# Antibody Fv variants against a Rop family protein

The target was a bacterial Rop family plasmid primer RNA-binding protein.

Target sequence: MTDEELKNLEKEGRKLKRKSQEWASQLHDLVEDRLPAGYEELPTMSQSAYDACKAWADANARLMAATETAS

Starting Fv, with heavy (HC) and light (LC) chains each numbered sequentially: VH: QVQLQQSGPRLVRPSQTLSLTCAISGDSITGSRNYWSWIRQSPSRGLEWLGRTSYRLKWEDDYAVSVKSRITVNPDTSRNQFTLQLNSVTPEDTALYYCARDYLLKESFTFILDYWGQGTLVTVSS VL: QSALTQPASVSGSPGQSITISCTGTSSDVVDLDDLSWYQQHPDKAPKVLLYEVSKRPSGVSSRFSGSKSGNTASLTISGLQAEDQADYHCSSEWLSDNWVFGGGTKLTVL

Modelled complex:
């Protein structure tokens, strides 16, 4: 992986983390303020949060592998 | 409309702590997309980002490497304001200081500095 | 020095178009897709003109446009007016959510 590709991966990872934190915040608000009445939102909101967190985890794993190989 | 109003002393002696306050109106310091930055400007260094604070389930801070050992950005939710503390100042810290809203754009998850305070010229001298 | 390099000054006559460049250094190239431009009149705070290279906030004239090619972003001001005389700063995030600013460009309207 080139230095430019590594820096782009780091930047993508930061944006994916911000997105995952956004979904974490929305899920927190649903749990704190809107259950039990809002229970029908849980499957969709949980899936969106999972997908965002997984995207970050996959990007982070690639970054960790690249930095380990380079060191 | 979002407005940022700065206050604080304009003259600070070397080795002391520089402390500035930014009061927010028209928005909440805990807004889900709101980060709050301090930036300074000098003829020798131009615009220089110092650090920011944000509330994303908890308060998180990011500081520029050049000042990380000396800086604290403190939120105050009860007053809807945030402060800059810069310790152990020298004449090199003389600058025009700004606070700004560092807004996280919804679709791109990138930041924009869309509202700025009026600026405070701080002189560090004996 | 800054990871973003701007010319120290540019000038133009009323009605002309001018372009201000902002170039990233090769070893620390930021993602120019996130590059912003700020206008700063004397004794005033900076004001955002463009973000994400070419997007204009509400209230910013369409005379201001942006582009990028390679590691250089450009701000173009068409139909130059006296009120455009100001300092112009490019900026982007670089590392760990840190903002990086170019050194600034002073535009003189002749």
């Amino acid at each position: 992986m080139t230095d430019e590709e590594l820096k782009n991966l780091e930047k993508e990872g930061r944006k994916l983390k911000r997105k995952s934190q956004e979904w974490a915040s929305q899920l927190h608000d649903l749990v704190e303020d809107r259950l039990p009445a809002g229970y029908e939102e849980l499957p969709t909101m949980s899936q969106s949060a999972y997908d965002a967190c997984k995207a970050w985890a996959d990007a982070n794993a690639r970054l960790m592998a690249a930095t380990e190989t380079a060191s | 409309q979002v407005q940022l109003q700065q206050s604080g002393p304009r003259l600070v002696r070397p080795s002391q702590t520089l402390s500035l306050t930014c009061a927010i109106s028209g928005d909440s310091i805990t807004g889900s997309r709101n980060y709050w930055s301090w930036i300074r400007q000098s003829p020798s260094r131009g615009l220089e980002w110092l650090g920011r604070t944000s509330y994303r389930l908890k308060w998180e801070d990011d500081y520029a490497v050049s000042v990380k050992s000396r800086i604290t950005v403190n939120p105050d939710t009860s007053r809807n304001q945030f402060t800059l503390q810069l310790n152990s100042v020298t004449p090199e810290d003389t600058a025009l200081y700004y606070c700004a809203r560092d807004y996280l754009l919804k679709e791109s998850f990138t930041f924009i500095l869309d509202y700025w305070g009026q600026g405070t010229l701080v002189t560090v001298s004996s | 020095q800054s990871a973003l390099t701007q010319p120290a000054s540019v000038s133009g006559s009323p009605g002309q178009s001018i372009t201000i460049s902002c170039t990233g250094t090769s070893s620390d190239v930021v993602d120019l897709d996130d590059l912003s431009w700020y206008q700063q009149h004397p004794d005033k705070a900076p004001k955002v003109l463009l973000y994400e290279v070419s997007k204009r906030p509400s209230g910013v004239s369409s005379r201001f446009s942006g582009s990028k090619s390679g590691n250089t972003a450009s701000l173009t001001i068409s139909g130059l007016q006296a009120e455009d005389q100001a300092d112009y700063h490019c900026s982007s995030e670089w590392l760990s959510d840190n903002w990086v600013f170019g050194g600034g460009t002073k535009l003189t309207v002749l």

All structures and binding effects described here came from a prediction model, not from experiments.

## Variant 1: glutamate in place of LC Asp34

In CDR-L1, LC Asp34 formed salt bridges with target Lys11 and Lys15. Glutamate was strongly disfavored by the calculation. No reliable complex emerged, but since the charge was preserved, the extra length may have been the problem.

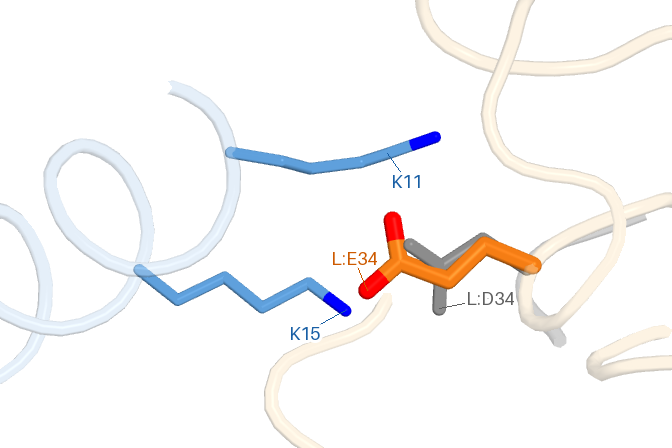
Glutamate (orange) in place of LC Asp34 (gray), overlaid on the parent pose with target Lys11 and Lys15 (blue). Dashes in these pictures mark polar contacts in a single prediction; some don't hold up in repeat predictions, and the text doesn't count them.

## Variant 2: proline in place of HC Leu57

HC Leu57, in CDR-H2, rested against target Ala24, Ser25 and His28. Proline left predicted binding about the same and was not kept. Its ring still met Ser25 and His28, suggesting that a compact nonpolar residue sufficed.

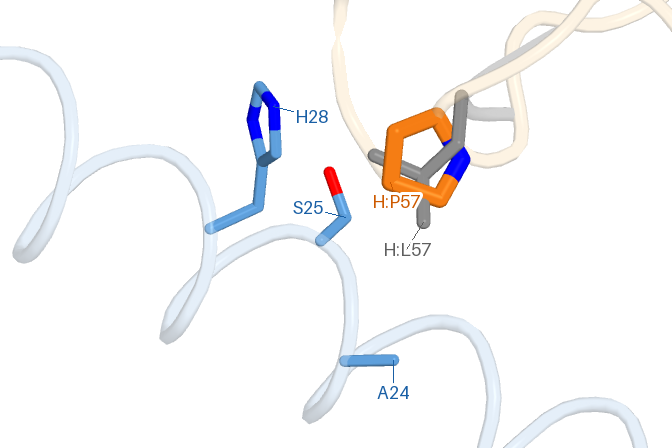
Proline in place of HC Leu57, with target Ala24, Ser25 and His28.

## Variant 3: glycine in place of HC Ser108

HC Ser108, in CDR-H3, only grazed target Lys15. With glycine, the Fv was much less likely to bind, by the model, and could not be placed reliably. So faint a contact did not explain this; glycine may have loosened the loop.

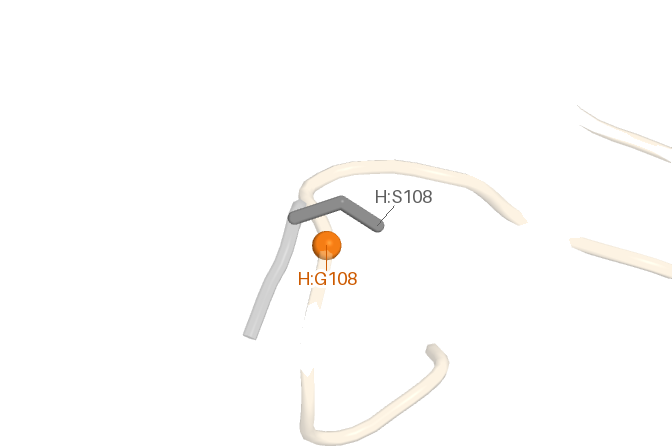
Glycine in place of HC Ser108, overlaid on the parent pose.

## Variant 4: asparagine in place of LC Asp31

LC Asp31, in CDR-L1, lay against target Lys11 and made a backbone hydrogen bond to it. The calculation heavily disfavored asparagine and gave no dependable pose. Losing a negative charge beside this lysine-rich surface was a plausible cause.

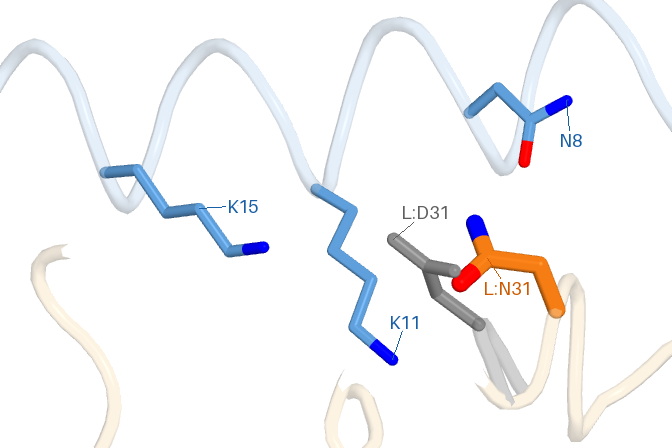
Asparagine in place of LC Asp31, overlaid on the parent pose with target Asn8, Lys11 and Lys15.

## Variant 5: histidine in place of HC Arg33

HC Arg33, in CDR-H1, formed a salt bridge with target Glu22. The histidine variant was about as likely to bind, by the model, so arginine stayed. Histidine touched Glu22 and hydrogen-bonded to it, apparently compensating for the lost charge pair.

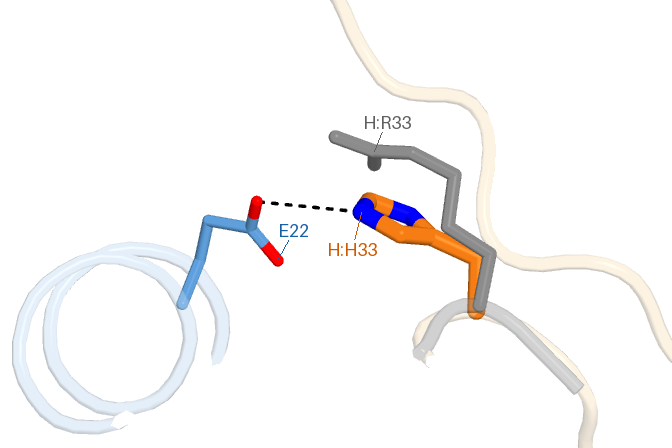
Histidine in place of HC Arg33, with target Glu22.

## Variant 6: tyrosine in place of HC Phe109

HC Phe109, in CDR-H3, lay across target Arg18, Lys19 and Glu22, with a backbone hydrogen bond to Arg18. Tyrosine was favored by the calculation and entered the parent sequence.

It preserved those contacts, reached target Lys15 and hydrogen-bonded to Glu22, while LC Glu93 gained a salt bridge with target Arg14. The hydroxyl probably helped by giving the carboxylate a partner without sacrificing ring packing.

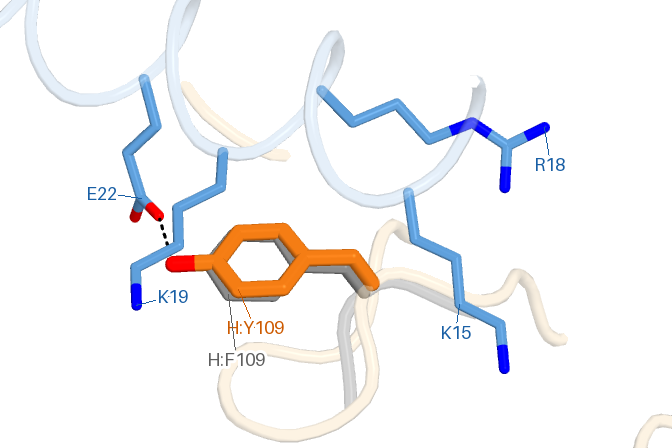
Tyrosine in place of HC Phe109, with target Lys15, Arg18, Lys19 and Glu22.

## Variant 7: proline in place of HC Leu57, serine in place of HC Thr110, threonine in place of LC Trp94

HC Leu57 touched target Ser25 and His28, HC Thr110 touched Lys15, and LC Trp94 in CDR-L3 had no consistent partner. Together, the replacements made binding more likely, by the model, and all were carried forward.

HC Pro57 met target Ala24 and His28, HC Ser110 brushed Arg18, and LC Thr94 made a backbone hydrogen bond to Arg14. Elsewhere, HC Arg56 and Glu60 engaged target Gln21, and LC Val30 reached Asn8. Smaller side chains may have let the Fv settle closer, though no single replacement could be credited.

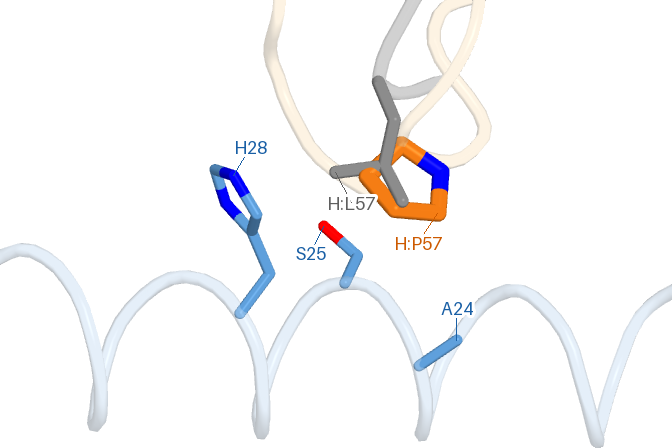
Proline in place of HC Leu57, with target Ala24, Ser25 and His28.

## Variant 8: histidine in place of HC Tyr109, tryptophan in place of HC Phe111, isoleucine in place of LC Val30

HC Tyr109 spanned target Lys15, Arg18, Lys19 and Glu22, HC Phe111 leaned on Arg18, and LC Val30 contacted Lys7, Asn8 and Lys11. This combination was strongly disfavored by the calculation.

The pose shifted. HC His109 retained target Arg18 and Glu22, but HC Trp111 merely grazed Gln21, LC Ile30 moved to Arg14 and Lys15, and CDR-H2 lost packing against Gln21 and His28. Added bulk may have displaced the Fv.

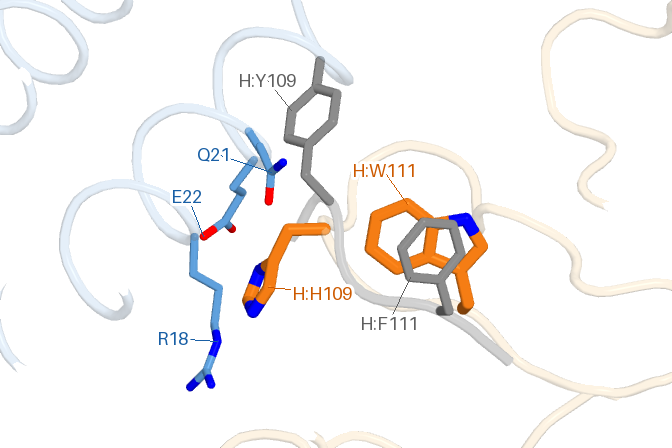
Histidine in place of HC Tyr109 and tryptophan in place of HC Phe111, with the parent overlaid on the new pose beside target Arg18, Gln21 and Glu22.

## Variant 9: glycine in place of HC Ser32

HC Ser32, in CDR-H1, scarcely reached target Ser25. By the model, glycine made binding far less likely, leaving no trustworthy pose. The contacts offered little explanation, although greater backbone freedom was again a possibility.

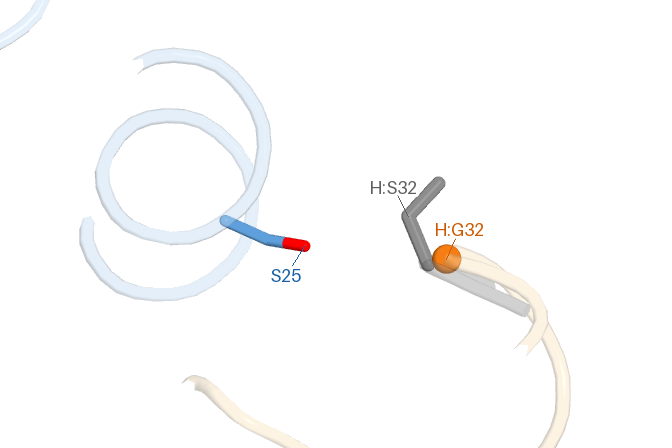
Glycine in place of HC Ser32, overlaid on the parent pose with target Ser25.

## Variant 10: glutamate in place of HC Ser110

HC Ser110 made only glancing contact with target Arg18. The calculation disfavored glutamate. It formed salt bridges with target Lys15 and Arg18, and CDR-L3 gained contacts too, but LC Val30 lost Asn8 and Lys11. That loss, or the cost of stripping water from charged groups, may have outweighed the gains.

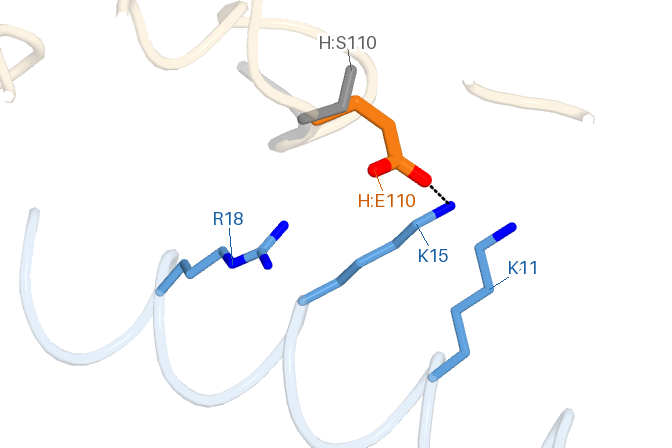
Glutamate in place of HC Ser110, with target Lys11, Lys15 and Arg18.

## Variant 11: arginine in place of HC Tyr55

HC Tyr55, in CDR-H2, just brushed target His28. The arginine variant was more likely to bind, by the model, and became the parent sequence. Arginine hydrogen-bonded to His28 and formed a salt bridge with target Asp29. Its reach and positive charge seemed to suit this acidic end of an otherwise largely basic site.

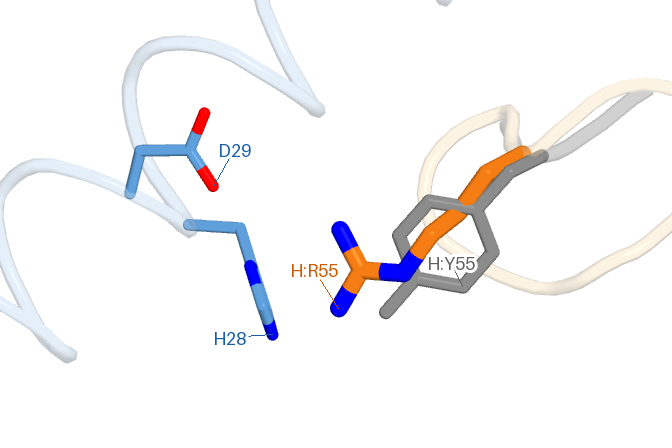
Arginine in place of HC Tyr55, with target His28 and Asp29.

## Variant 12: asparagine in place of HC Arg56, threonine in place of HC Tyr109, aspartate in place of LC Glu93

HC Arg56 rested on target Gln21, HC Tyr109 covered the patch around Arg18, and LC Glu93 paired with Arg14 and Arg18. The set was heavily disfavored by the calculation, with no reliable complex. All three side chains became shorter and may have fallen short of their partners, but their effects could not be separated.

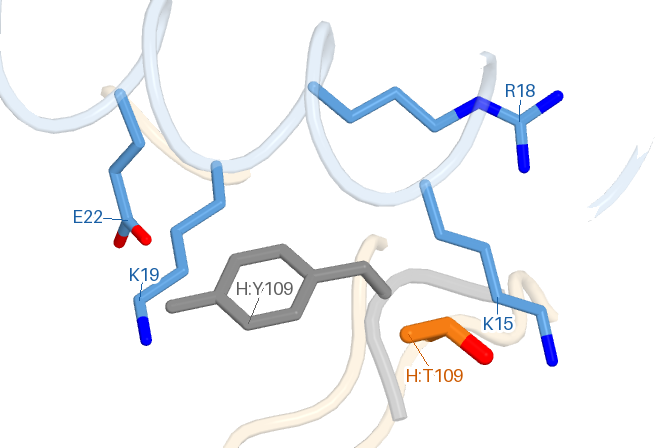
Threonine in place of HC Tyr109, overlaid on the parent pose with target Lys15, Arg18, Lys19 and Glu22.

## Variant 13: glutamine in place of HC Tyr109

HC Tyr109 lay against target Lys15, Arg18 and Lys19 and hydrogen-bonded to Glu22. The calculation was essentially indifferent to glutamine, and tyrosine remained. Glutamine reproduced these contacts and added a hydrogen bond to the Lys19 backbone, suggesting that an aromatic ring was dispensable.

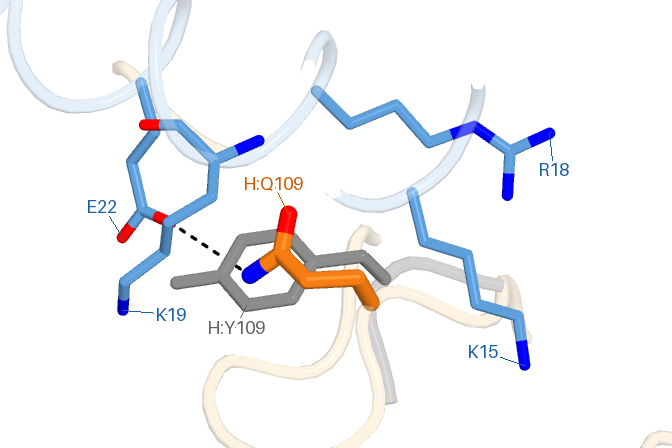
Glutamine in place of HC Tyr109, with target Lys15, Arg18, Lys19 and Glu22.

## Variant 14: aspartate in place of HC Tyr35, arginine in place of HC Tyr109, asparagine in place of LC Ser96

HC Tyr35 skimmed target Arg18 and Gln21, HC Tyr109 occupied the same patch as before, and LC Ser96 grazed Arg14. Binding became much less likely, by the model, and no convincing pose emerged. The target's basic residues may have repelled arginine, though either other replacement could have been responsible.

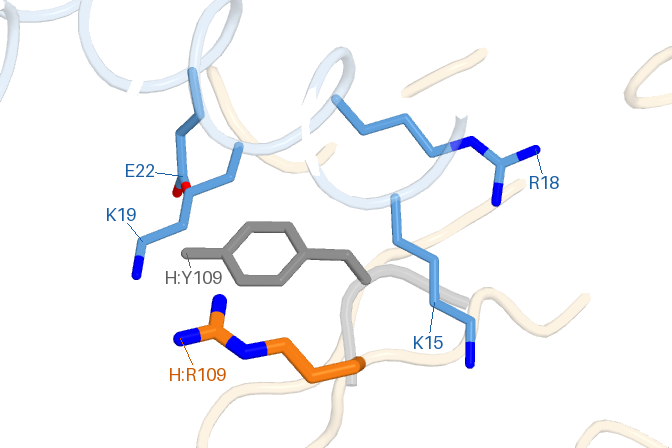
Arginine in place of HC Tyr109, overlaid on the parent pose with target Lys15, Arg18, Lys19 and Glu22.

## Variant 15: threonine in place of HC Arg55

HC Arg55 engaged target His28 and Asp29. Threonine was sharply disfavored by the calculation. It made no lasting contact, presumably being too short and uncharged. HC Arg56 switched from target Gln21 to Ser25 and Asp29, but HC Pro57 lost Ala24 and HC Glu60 lost Gln21, so the substitute salt bridge apparently came at a price.

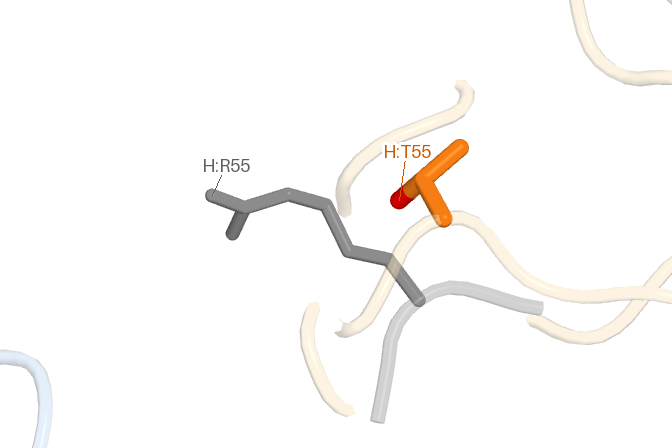
Threonine in place of HC Arg55, with the parent overlaid on the new pose.

## Variant 16: lysine in place of HC Arg33

HC Arg33 sat against target Glu22 in a salt bridge. Lysine made little predicted difference and was not adopted. It maintained the bridge, probably explaining the tolerance, while HC Leu104 gained contact with Glu22 and HC Tyr109 lost its hydrogen bond there.

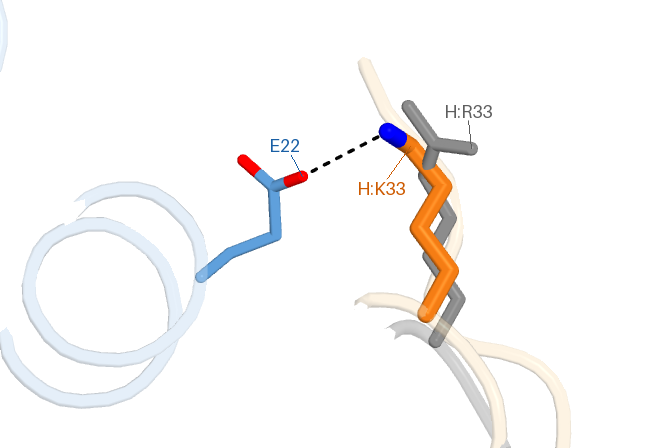
Lysine in place of HC Arg33, with target Glu22.

## The resulting Fv and the target's preferences

Variant 11 was best overall and far more likely to bind than the start, by the model. It carried HC Arg55, Pro57, Tyr109 and Ser110, plus LC Thr94.

Final sequence: VH: QVQLQQSGPRLVRPSQTLSLTCAISGDSITGSRNYWSWIRQSPSRGLEWLGRTSRRPKWEDDYAVSVKSRITVNPDTSRNQFTLQLNSVTPEDTALYYCARDYLLKESYSFILDYWGQGTLVTVSS VL: QSALTQPASVSGSPGQSITISCTGTSSDVVDLDDLSWYQQHPDKAPKVLLYEVSKRPSGVSSRFSGSKSGNTASLTISGLQAEDQADYHCSSETLSDNWVFGGGTKLTVL

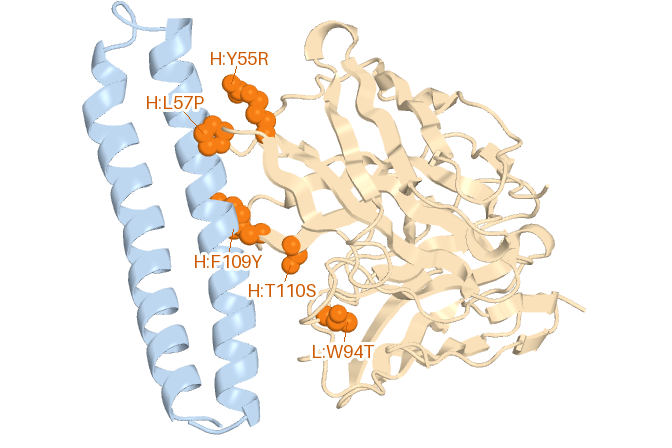
The final complex, with the target pale blue, the Fv pale orange and side chains differing from the start as orange spheres.

The predictions favored matching charges along the target's helical surface. At the basic end, LC Asp31 paired with target Lys11, and LC Glu93 with Arg14 and Arg18, supported by packing from LC Val30 and Leu95. At the acidic end, HC Arg55 reached target Asp29, while HC position 33 could meet Glu22 with arginine, lysine or histidine.

In the middle, the model preferred tyrosine or glutamine at HC position 109, both able to lie along basic side chains and hydrogen-bond to target Glu22. Nonpolar HC Leu104 and Phe111 covered target Arg18, and proline or leucine suited HC position 57.

The calculations argued against glycine at HC positions 32 and 108, glutamate at HC 110, threonine at HC 55, neutralizing LC Asp31 and lengthening LC Asp34. Extra salt bridges alone did not guarantee better predicted binding.